Side-chain swaps in a minibinder against a bacterial DUF2147 domain-containing protein

Target, the DUF2147 domain-containing protein: MYKQIFMTLIFSVFFGFISRAQQAAIIGKWKTPDKDIIEFYAEGAVFTARQISAETEKDKGNNNKIIAKELKLTAAKVFEGIVIDPKDNKTYHGRFTVNGADTELNLKVKWGILSFNETWTRVN

Starting binder: SDSLTDELYEIFLENIDEISQLAYEARFGKPPKKNIEIDYDVLEAKEDDLKAAIKYQYDKYLAKGIELTEDNLKRALGDALVDVMDQ

The two are predicted to dock like this:
């Protein structure tokens, strides 16, 4: 009796642990069309993105700057929050969509009347 | 006059795709990498703000002595769009 109760609790905890251990699709490193590398990571209940490298010396000055913050899952593989232009710290609403294969990340930025987007590719 | 502003707004609407590209370039210093999408509901809701910004930029270009060629007019209209979006 105690063995079966203990095994049931282990399965329940283990199953819950496996479910919570599934990594959110946005986590990891992504390459922008400008060849910058952006890393997404969990920060409590939200996700944050930081530029970690750049191709040009001019753009390396933005290394370690936060370029997206307060990202929340709003639909399957869709994360929404604040995008920050590192050149002037202006903020925009951003929607990041990870594709079905987890290989591409589409960023849509809203700027008032206009929206524009670009596609980033996962770096392993 | 009000009729001039209405005419400029019609030119703005007729050329909105090019003016949107010019607004992007004015704000970010480089051409856009992908197509720009226009939220026409927001555009319509901002008509009065756009007309005011268009009149302001048109008068500003004239005061600076900038010849209002077709290209320079579209740049002024792009600057007006930036003004409304940065409010």
């Amino acid at each position: 009796m105690y063995k079966q109760i203990f095994m049931t609790l282990i399965f329940s905890v283990f199953f819950g642990f496996i479910s919570r251990a599934q990594q959110a699709a946005i986590i990891g490193k992504w390459k922008t069309p400008d060849k910058d590398i952006i890393e997404f990571y969990a920060e409590g209940a939200v996700f944050t993105a930081r530029q970690i490298s750049a191709e040009t010396e001019k753009d390396k000055g933005n290394n370690n700057k936060i370029i997206a913050k307060e990202l929340k899952l709003t639909a399957a593989k869709v994360f929404e929050g604040i995008v920050i232009d590192p050149k002037d710290n202006k903020t925009y609403h951003g929607r990041f969509t990870v594709n079905g294969a987890d290989t591409e990340l589409n960023l849509k930025v809203k700027w008032g009347i206009l929206s524009f987007n670009e596609t980033w590719t996962r770096v392993n | 006059s009000d009729s001039l502003t209405d005419e400029l707004y019609e030119i703005f609407l007729e050329n909105i795709d090019e003016i949107s590209q010019l607004a992007y370039e004015a704000r970010f210093g480089k051409p856009p990498k992908k197509n720009i999408e226009i939220d026409y509901d927001v555009l319509e809701a901002k008509e009065d703000d756009l007309k005011a910004a268009i009149k302001y930029q048109y008068d500003k270009y004239l005061a600076k002595g900038i010849e209002l060629t077709e290209d320079n007019l579209k740049r002024a209209l792009g600057d007006a769009l930036v003004d409304v979006m940065d409010q």

All structures and binding effects described here were computed, not measured.

1. The starting binder served as the baseline, and the first design put tyrosine in place of its Phe28 and lysine in place of its Leu43. Phe28 had rested against target Tyr92, Trp111 and Phe116, and Leu43 against target Ile113. The design ranked far worse. No reliable binding arrangement emerged, perhaps because polar groups suited these hydrophobic contacts poorly.

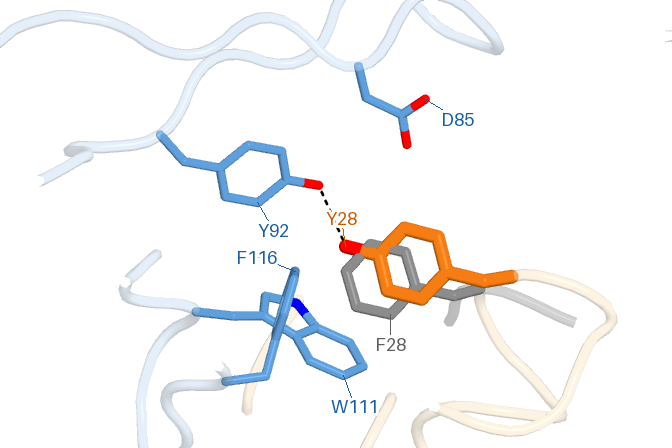
Tyrosine (orange) in place of binder Phe28 (gray), with target Tyr92, Trp111 and Phe116 (blue). Throughout, dashed lines are the polar contacts of just the one model drawn; the text counts only contacts that most of the models share.

2. Tryptophan replaced Ala23 and leucine replaced Val84, residues that had only grazed target Trp111 and Ile113, respectively. The modelled interface deteriorated sharply. The binder could not be placed with confidence, possibly because the larger side chains lacked room.

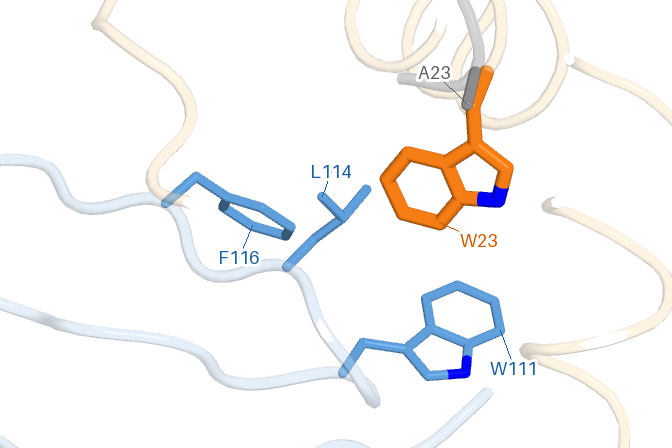
Tryptophan in place of Ala23, with target Trp111, Leu114 and Phe116.

3. Phenylalanine went in place of Ile38, which had brushed target Ile113 and Leu114, and methionine in place of Asp39, which had formed a salt bridge with target Lys110. This design ranked far lower. Both newcomers lay against target Ile113 and Leu114, but that packing apparently could not offset the lost charge pair.

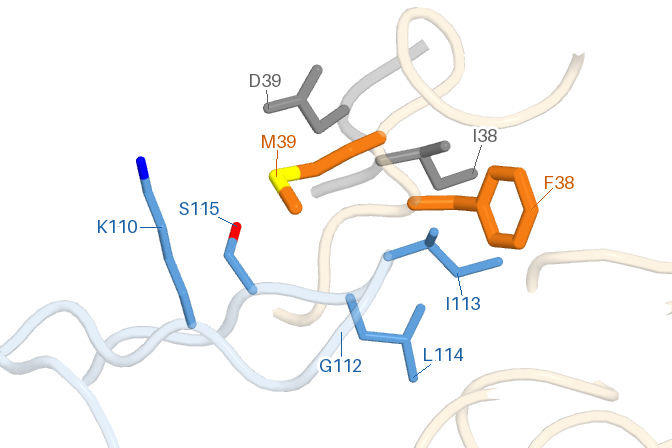
Methionine and phenylalanine in place of Asp39 and Ile38, with target Lys110, Ile113 and Leu114.

4. Leucine replaced Lys33, a salt-bridge partner of target Asp34, and tryptophan replaced Leu43, a neighbour of target Ile113. The result ranked far worse. Leu33 met target Pro33, and Trp43 still touched target Ile113 while binder Lys46 no longer did, suggesting crowding by the large ring.

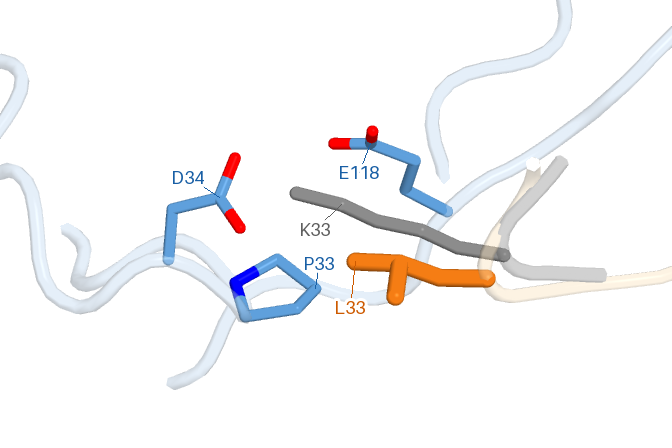
Leucine in place of Lys33, with target Pro33, Asp34 and Glu118.

5. Asparagine took the place of Lys33, paired with target Asp34, and glutamine that of Ile36, packed against target Leu114. The modelled interface deteriorated greatly. Asn33 made only glancing contact, and Gln36 lay against target Phe116. A polar amide was probably a poor match for this hydrophobic patch.

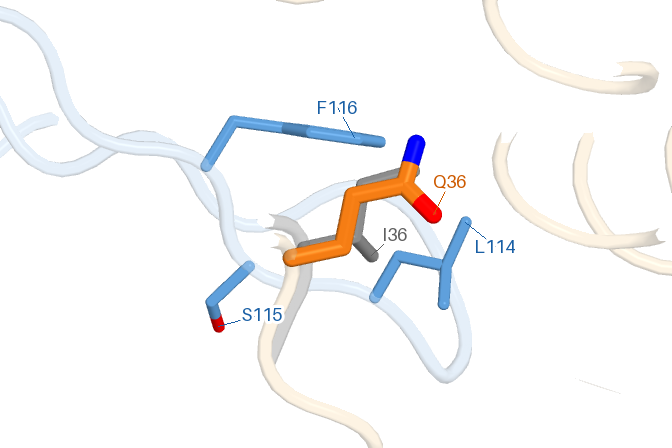
Glutamine in place of Ile36, with target Leu114, Ser115 and Phe116.

6. Asparagine replaced both Phe28, which had touched target Tyr92, Trp111 and Phe116, and Met85, which had touched target Trp111, Ile113 and Leu114. The design ranked about level, and the baseline stayed. Asn28 had no lasting contact, whereas Asn85 hydrogen-bonded to the target backbone at Trp111 and Ile113. A loss and a gain may have cancelled.

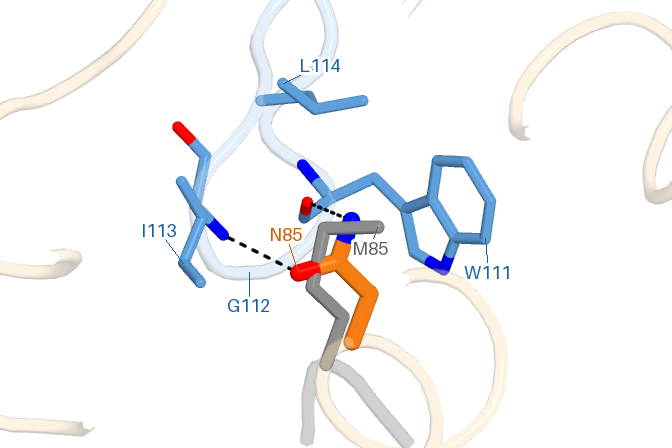
Asparagine in place of Met85, with target Trp111, Gly112, Ile113 and Leu114.

7. This design had phenylalanine in place of Arg27 and leucine in place of the lightly engaged Ile38. Arg27 had paired with target Asp88, hydrogen-bonded to target Tyr92 and leaned on target Trp111. It ranked lower than the baseline. Phe27 kept only the Trp111 contact, and Leu38 met target Ile113. Binder Val82 and Asp86 lost their hold on target Trp111, which may have contributed.

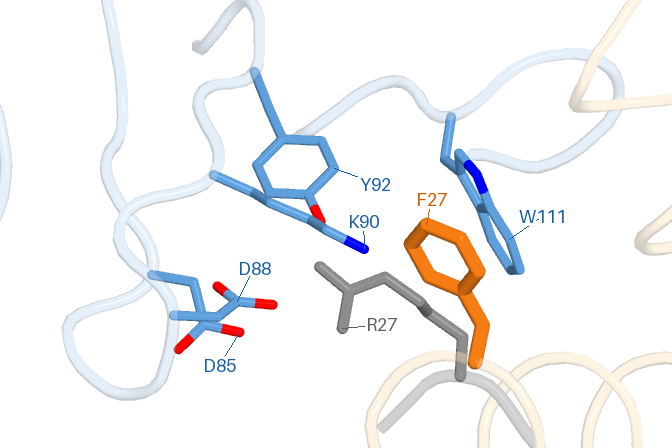
Phenylalanine in place of Arg27, with target Asp88, Lys90, Tyr92 and Trp111.

8. Tyrosine replaced Phe28, histidine replaced Lys30, and arginine replaced both Ile36 and Leu43. Lys30 had paired with target Asp34, while the others had covered hydrophobic target side chains. The design ranked far worse. The binder shifted: Tyr28 retained only target Phe116, Arg36 reached target Glu118, and His30 and Arg43 found no stable partners. Disrupted hydrophobic packing was a likely cause.

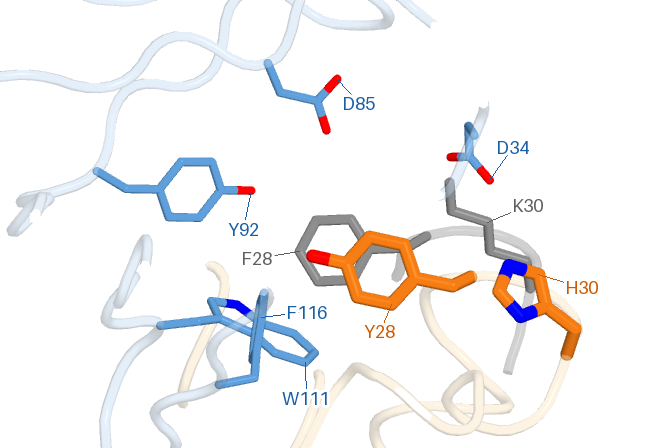
Tyrosine and histidine in place of Phe28 and Lys30, with target Asp34, Tyr92, Trp111 and Phe116.

9. Asparagine went in place of Ser20, beside target Leu114, and glycine in place of Lys46, beside target Ile113. The modelled interface deteriorated markedly. Asn20 kept its contact, but binder positions 46, 50 and 85 all lost target Ile113. Flexible glycine may have loosened the binder's second helix.

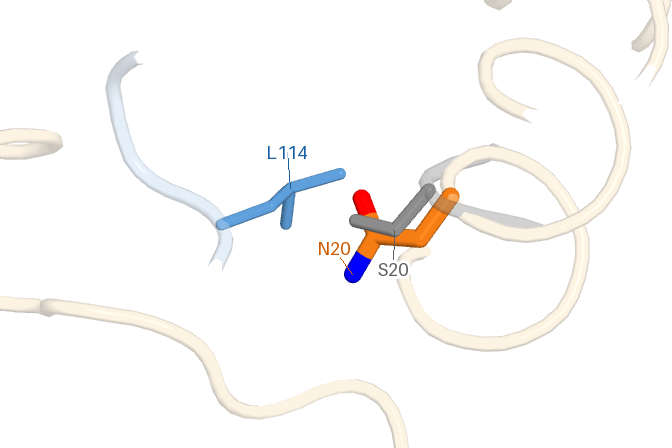
Asparagine in place of Ser20, with target Leu114.

10. Phenylalanine replaced Ile38, at the edge of target Ile113 and Leu114, and valine replaced Asp39, the partner of target Lys110. The pair ranked far lower. With no trustworthy model of the complex, the missing negative charge and the added bulk both remained plausible causes.

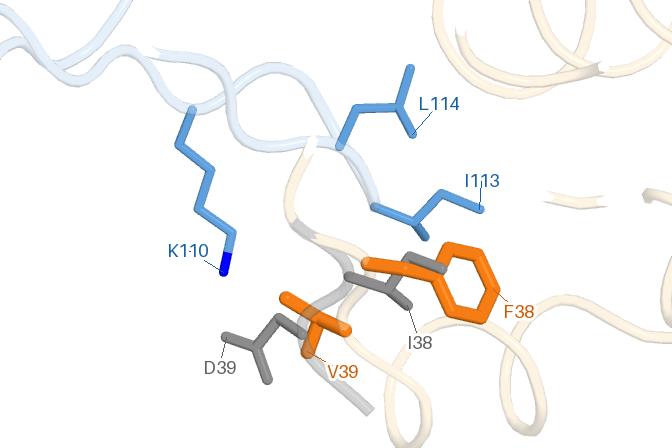
Valine and phenylalanine in place of Asp39 and Ile38, with target Lys110, Ile113 and Leu114.

11. Arginine took the place of Glu37, salt-bridged to target Lys108, and alanine that of Leu50, which had touched target Ile113. The design ranked worse. Arg37 preserved a backbone hydrogen bond with target Ser115 but brought positive charge near Lys108, and Ala50 lost contact. Repulsion and thinner packing could each have mattered.

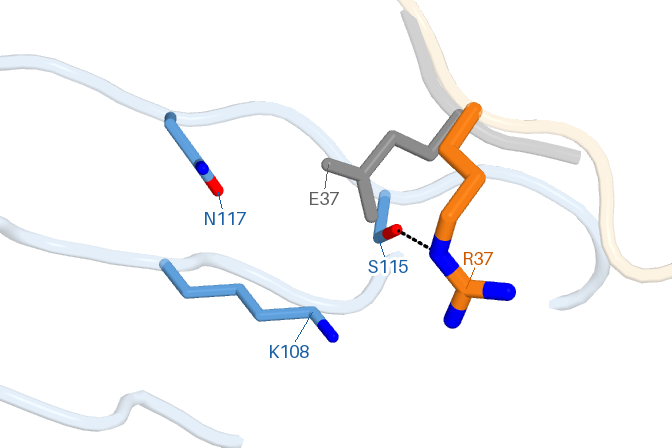
Arginine in place of Glu37, with target Lys108, Ser115 and Asn117.

12. Histidine replaced Tyr24 and Glu37, glutamine replaced Lys34, and threonine replaced Asp39. On the target, Tyr24 had met Phe116, Lys34 had met Asn117 and Glu118, and the acids had paired with Lys108 and Lys110. The modelled interface deteriorated severely. His24 kept its packing and Gln34 added a hydrogen bond to the backbone of target Thr119, but losing both salt bridges probably counted for more.

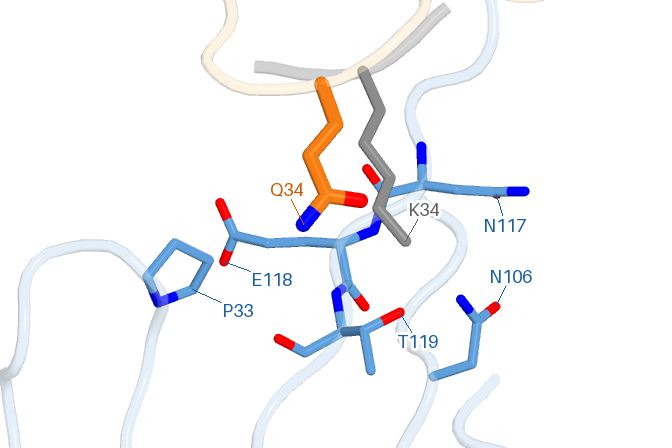
Glutamine in place of Lys34, with target Asn117, Glu118 and Thr119.

13. Glutamine went in place of Arg27, which had engaged target Asp88, Tyr92 and Trp111 close to Lys90, and asparagine in place of Met85, which had covered target Trp111, Ile113 and Leu114. This design ranked better and became the baseline. Gln27 retained target Tyr92 and Trp111, Asn85 again bonded to the target backbone, and binder Leu81 gained target Ile113 and Leu114. Unlike design 6, it kept Phe28, which may have let the new hydrogen bonds pay off, although neither swap was tested alone.

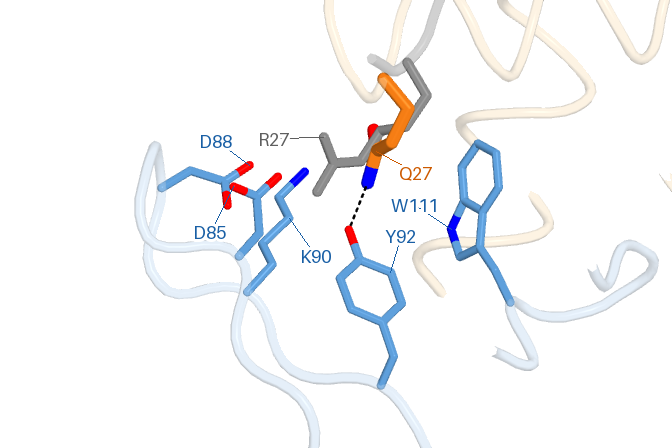
Glutamine in place of Arg27, with target Asp88, Lys90, Tyr92 and Trp111.

14. Valine replaced Ala23, which had skimmed target Trp111, and glycine replaced Lys34, which had lain against target Asn117 and Glu118. The modelled interface improved, and both swaps entered the baseline. Val23 packed against target Trp111, Gln27 hydrogen-bonded to target Asp88, and binder Asn35 paired backbones with target Asn117. Fuller packing or a more pliable loop could have helped.

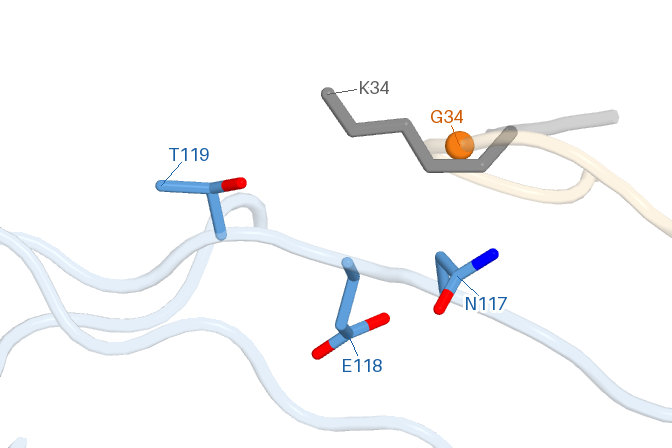
Glycine in place of Lys34, with target Asn117, Glu118 and Thr119.

15. Glutamine took the place of Lys33, which had engaged target Pro33 and Asp34, and glutamate that of Asn35, backbone-bonded to target Asn117. The ranking was essentially unchanged, so neither swap was kept. Glu35 made only faint contact, while Gln33 hydrogen-bonded to target Asp34, suggesting that a salt bridge from this position was dispensable.

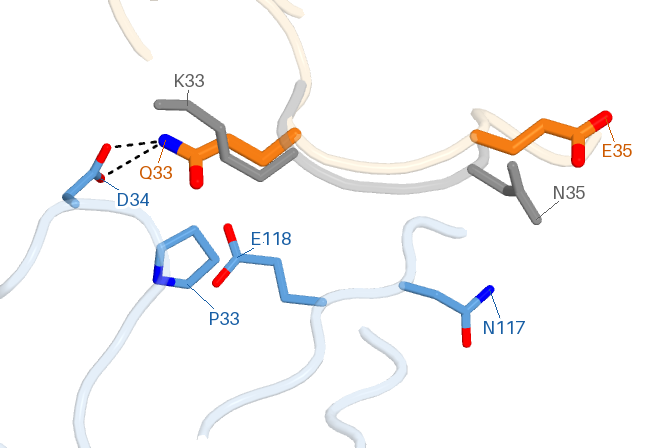
Glutamine and glutamate in place of Lys33 and Asn35, with target Pro33, Asp34 and Asn117.

16. Histidine replaced Lys30, phenylalanine replaced Ile36, and leucine replaced Glu37 and Val82. Their target partners had included Asp34, Phe116, Lys108 and Trp111, respectively. The design ranked far lower. Leu82 held its contact, but Phe36 scarcely reached the target, and the salt bridges from positions 30 and 37 vanished, probably at considerable cost.

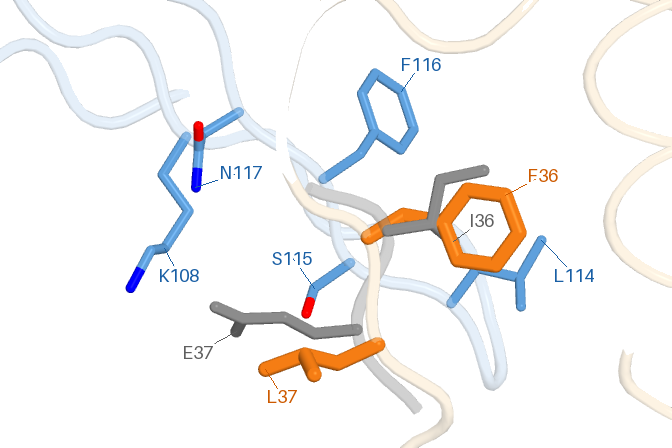
Leucine and phenylalanine in place of Glu37 and Ile36, with target Lys108, Ser115 and Phe116.

17. Arginine went in place of Gln27, which had contacted target Asp88 and Trp111, and glycine in place of Lys33, beside target Pro33 and Asp34. The design ranked about the same and was not carried forward. Arg27 hydrogen-bonded to target Tyr92 and lay against target Trp111 and the like-charged Lys90, while Gly33 disengaged. Again, the Lys33 salt bridge seemed to matter little.

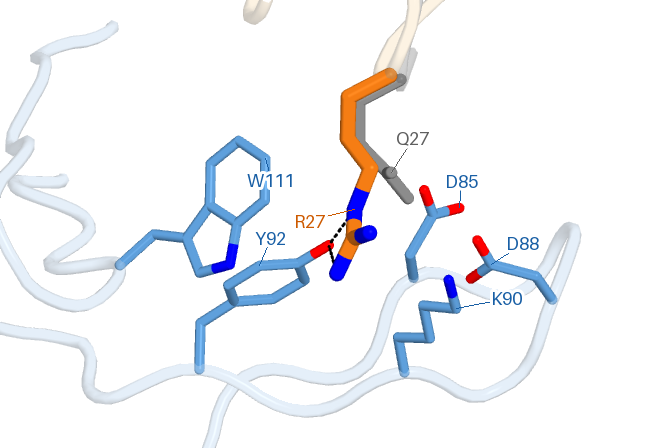
Arginine in place of Gln27, with target Asp88, Lys90, Tyr92 and Trp111.

18. Alanine replaced Val23 and Lys33, and lysine replaced Ala26 and Gln27. Val23 had touched target Trp111, Gln27 target Asp88 and Trp111, and Lys33 target Pro33 and Asp34; Ala26 had no regular partner. The design ranked higher and became the baseline. Lys27 lay on target Trp111 and made a backbone hydrogen bond with target Lys87, Ala33 met target Pro33, and Ala23 and Lys26 made little or no contact. New backbone pairing between binder Gly34 and target Asn117 may have helped, but no single swap could be credited.

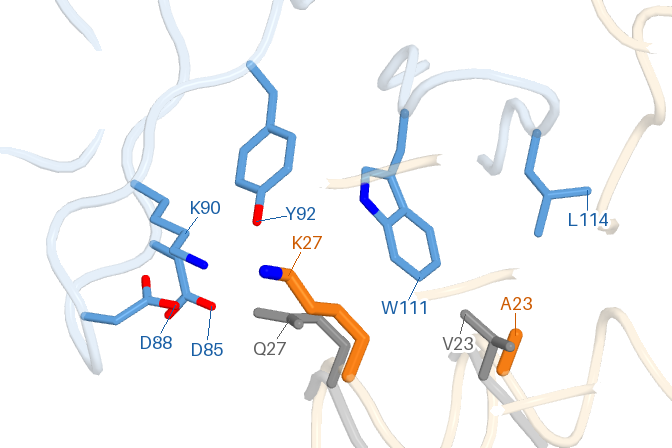
Lysine and alanine in place of Gln27 and Val23, with target Asp88, Lys90, Tyr92 and Trp111.

Design 18 was the best overall and ranked far better than the start, with a confidently predicted interface. It differed from the start by carrying Lys26, Lys27, Ala33, Gly34 and Asn85.

Final binder: SDSLTDELYEIFLENIDEISQLAYEKKFGKPPAGNIEIDYDVLEAKEDDLKAAIKYQYDKYLAKGIELTEDNLKRALGDALVDVNDQ

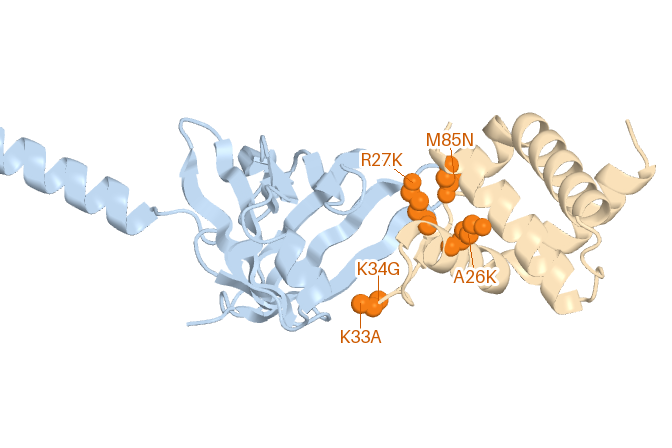
The final complex, with the target pale blue, the binder pale orange and side chains that differ from the start as orange spheres.

The predictions favored a binder that covered the target's Trp111, Ile113, Leu114 and Phe116, using aromatic Tyr24 and Phe28 and aliphatic Ile36, Val42, Leu43, Leu81 and Val82. Around that patch they favored complementary charges: binder Glu37, Asp39 and Asp86 facing target Lys108, Lys110 and Lys90, and binder Lys30 facing target Asp34.

The best design also satisfied the target's backbone, through a small amide at binder position 85 and backbone pairing from positions 34, 35, 37 and 39. Binder position 27 accommodated long polar side chains, and positions 33 and 34 small ones. Because swaps always came in groups, the warnings remained inferences: the predictions disfavored removing the acids at binder positions 37 and 39, putting polar or bulky residues at 36 and 43, and introducing tryptophan at 23 or glycine at 46.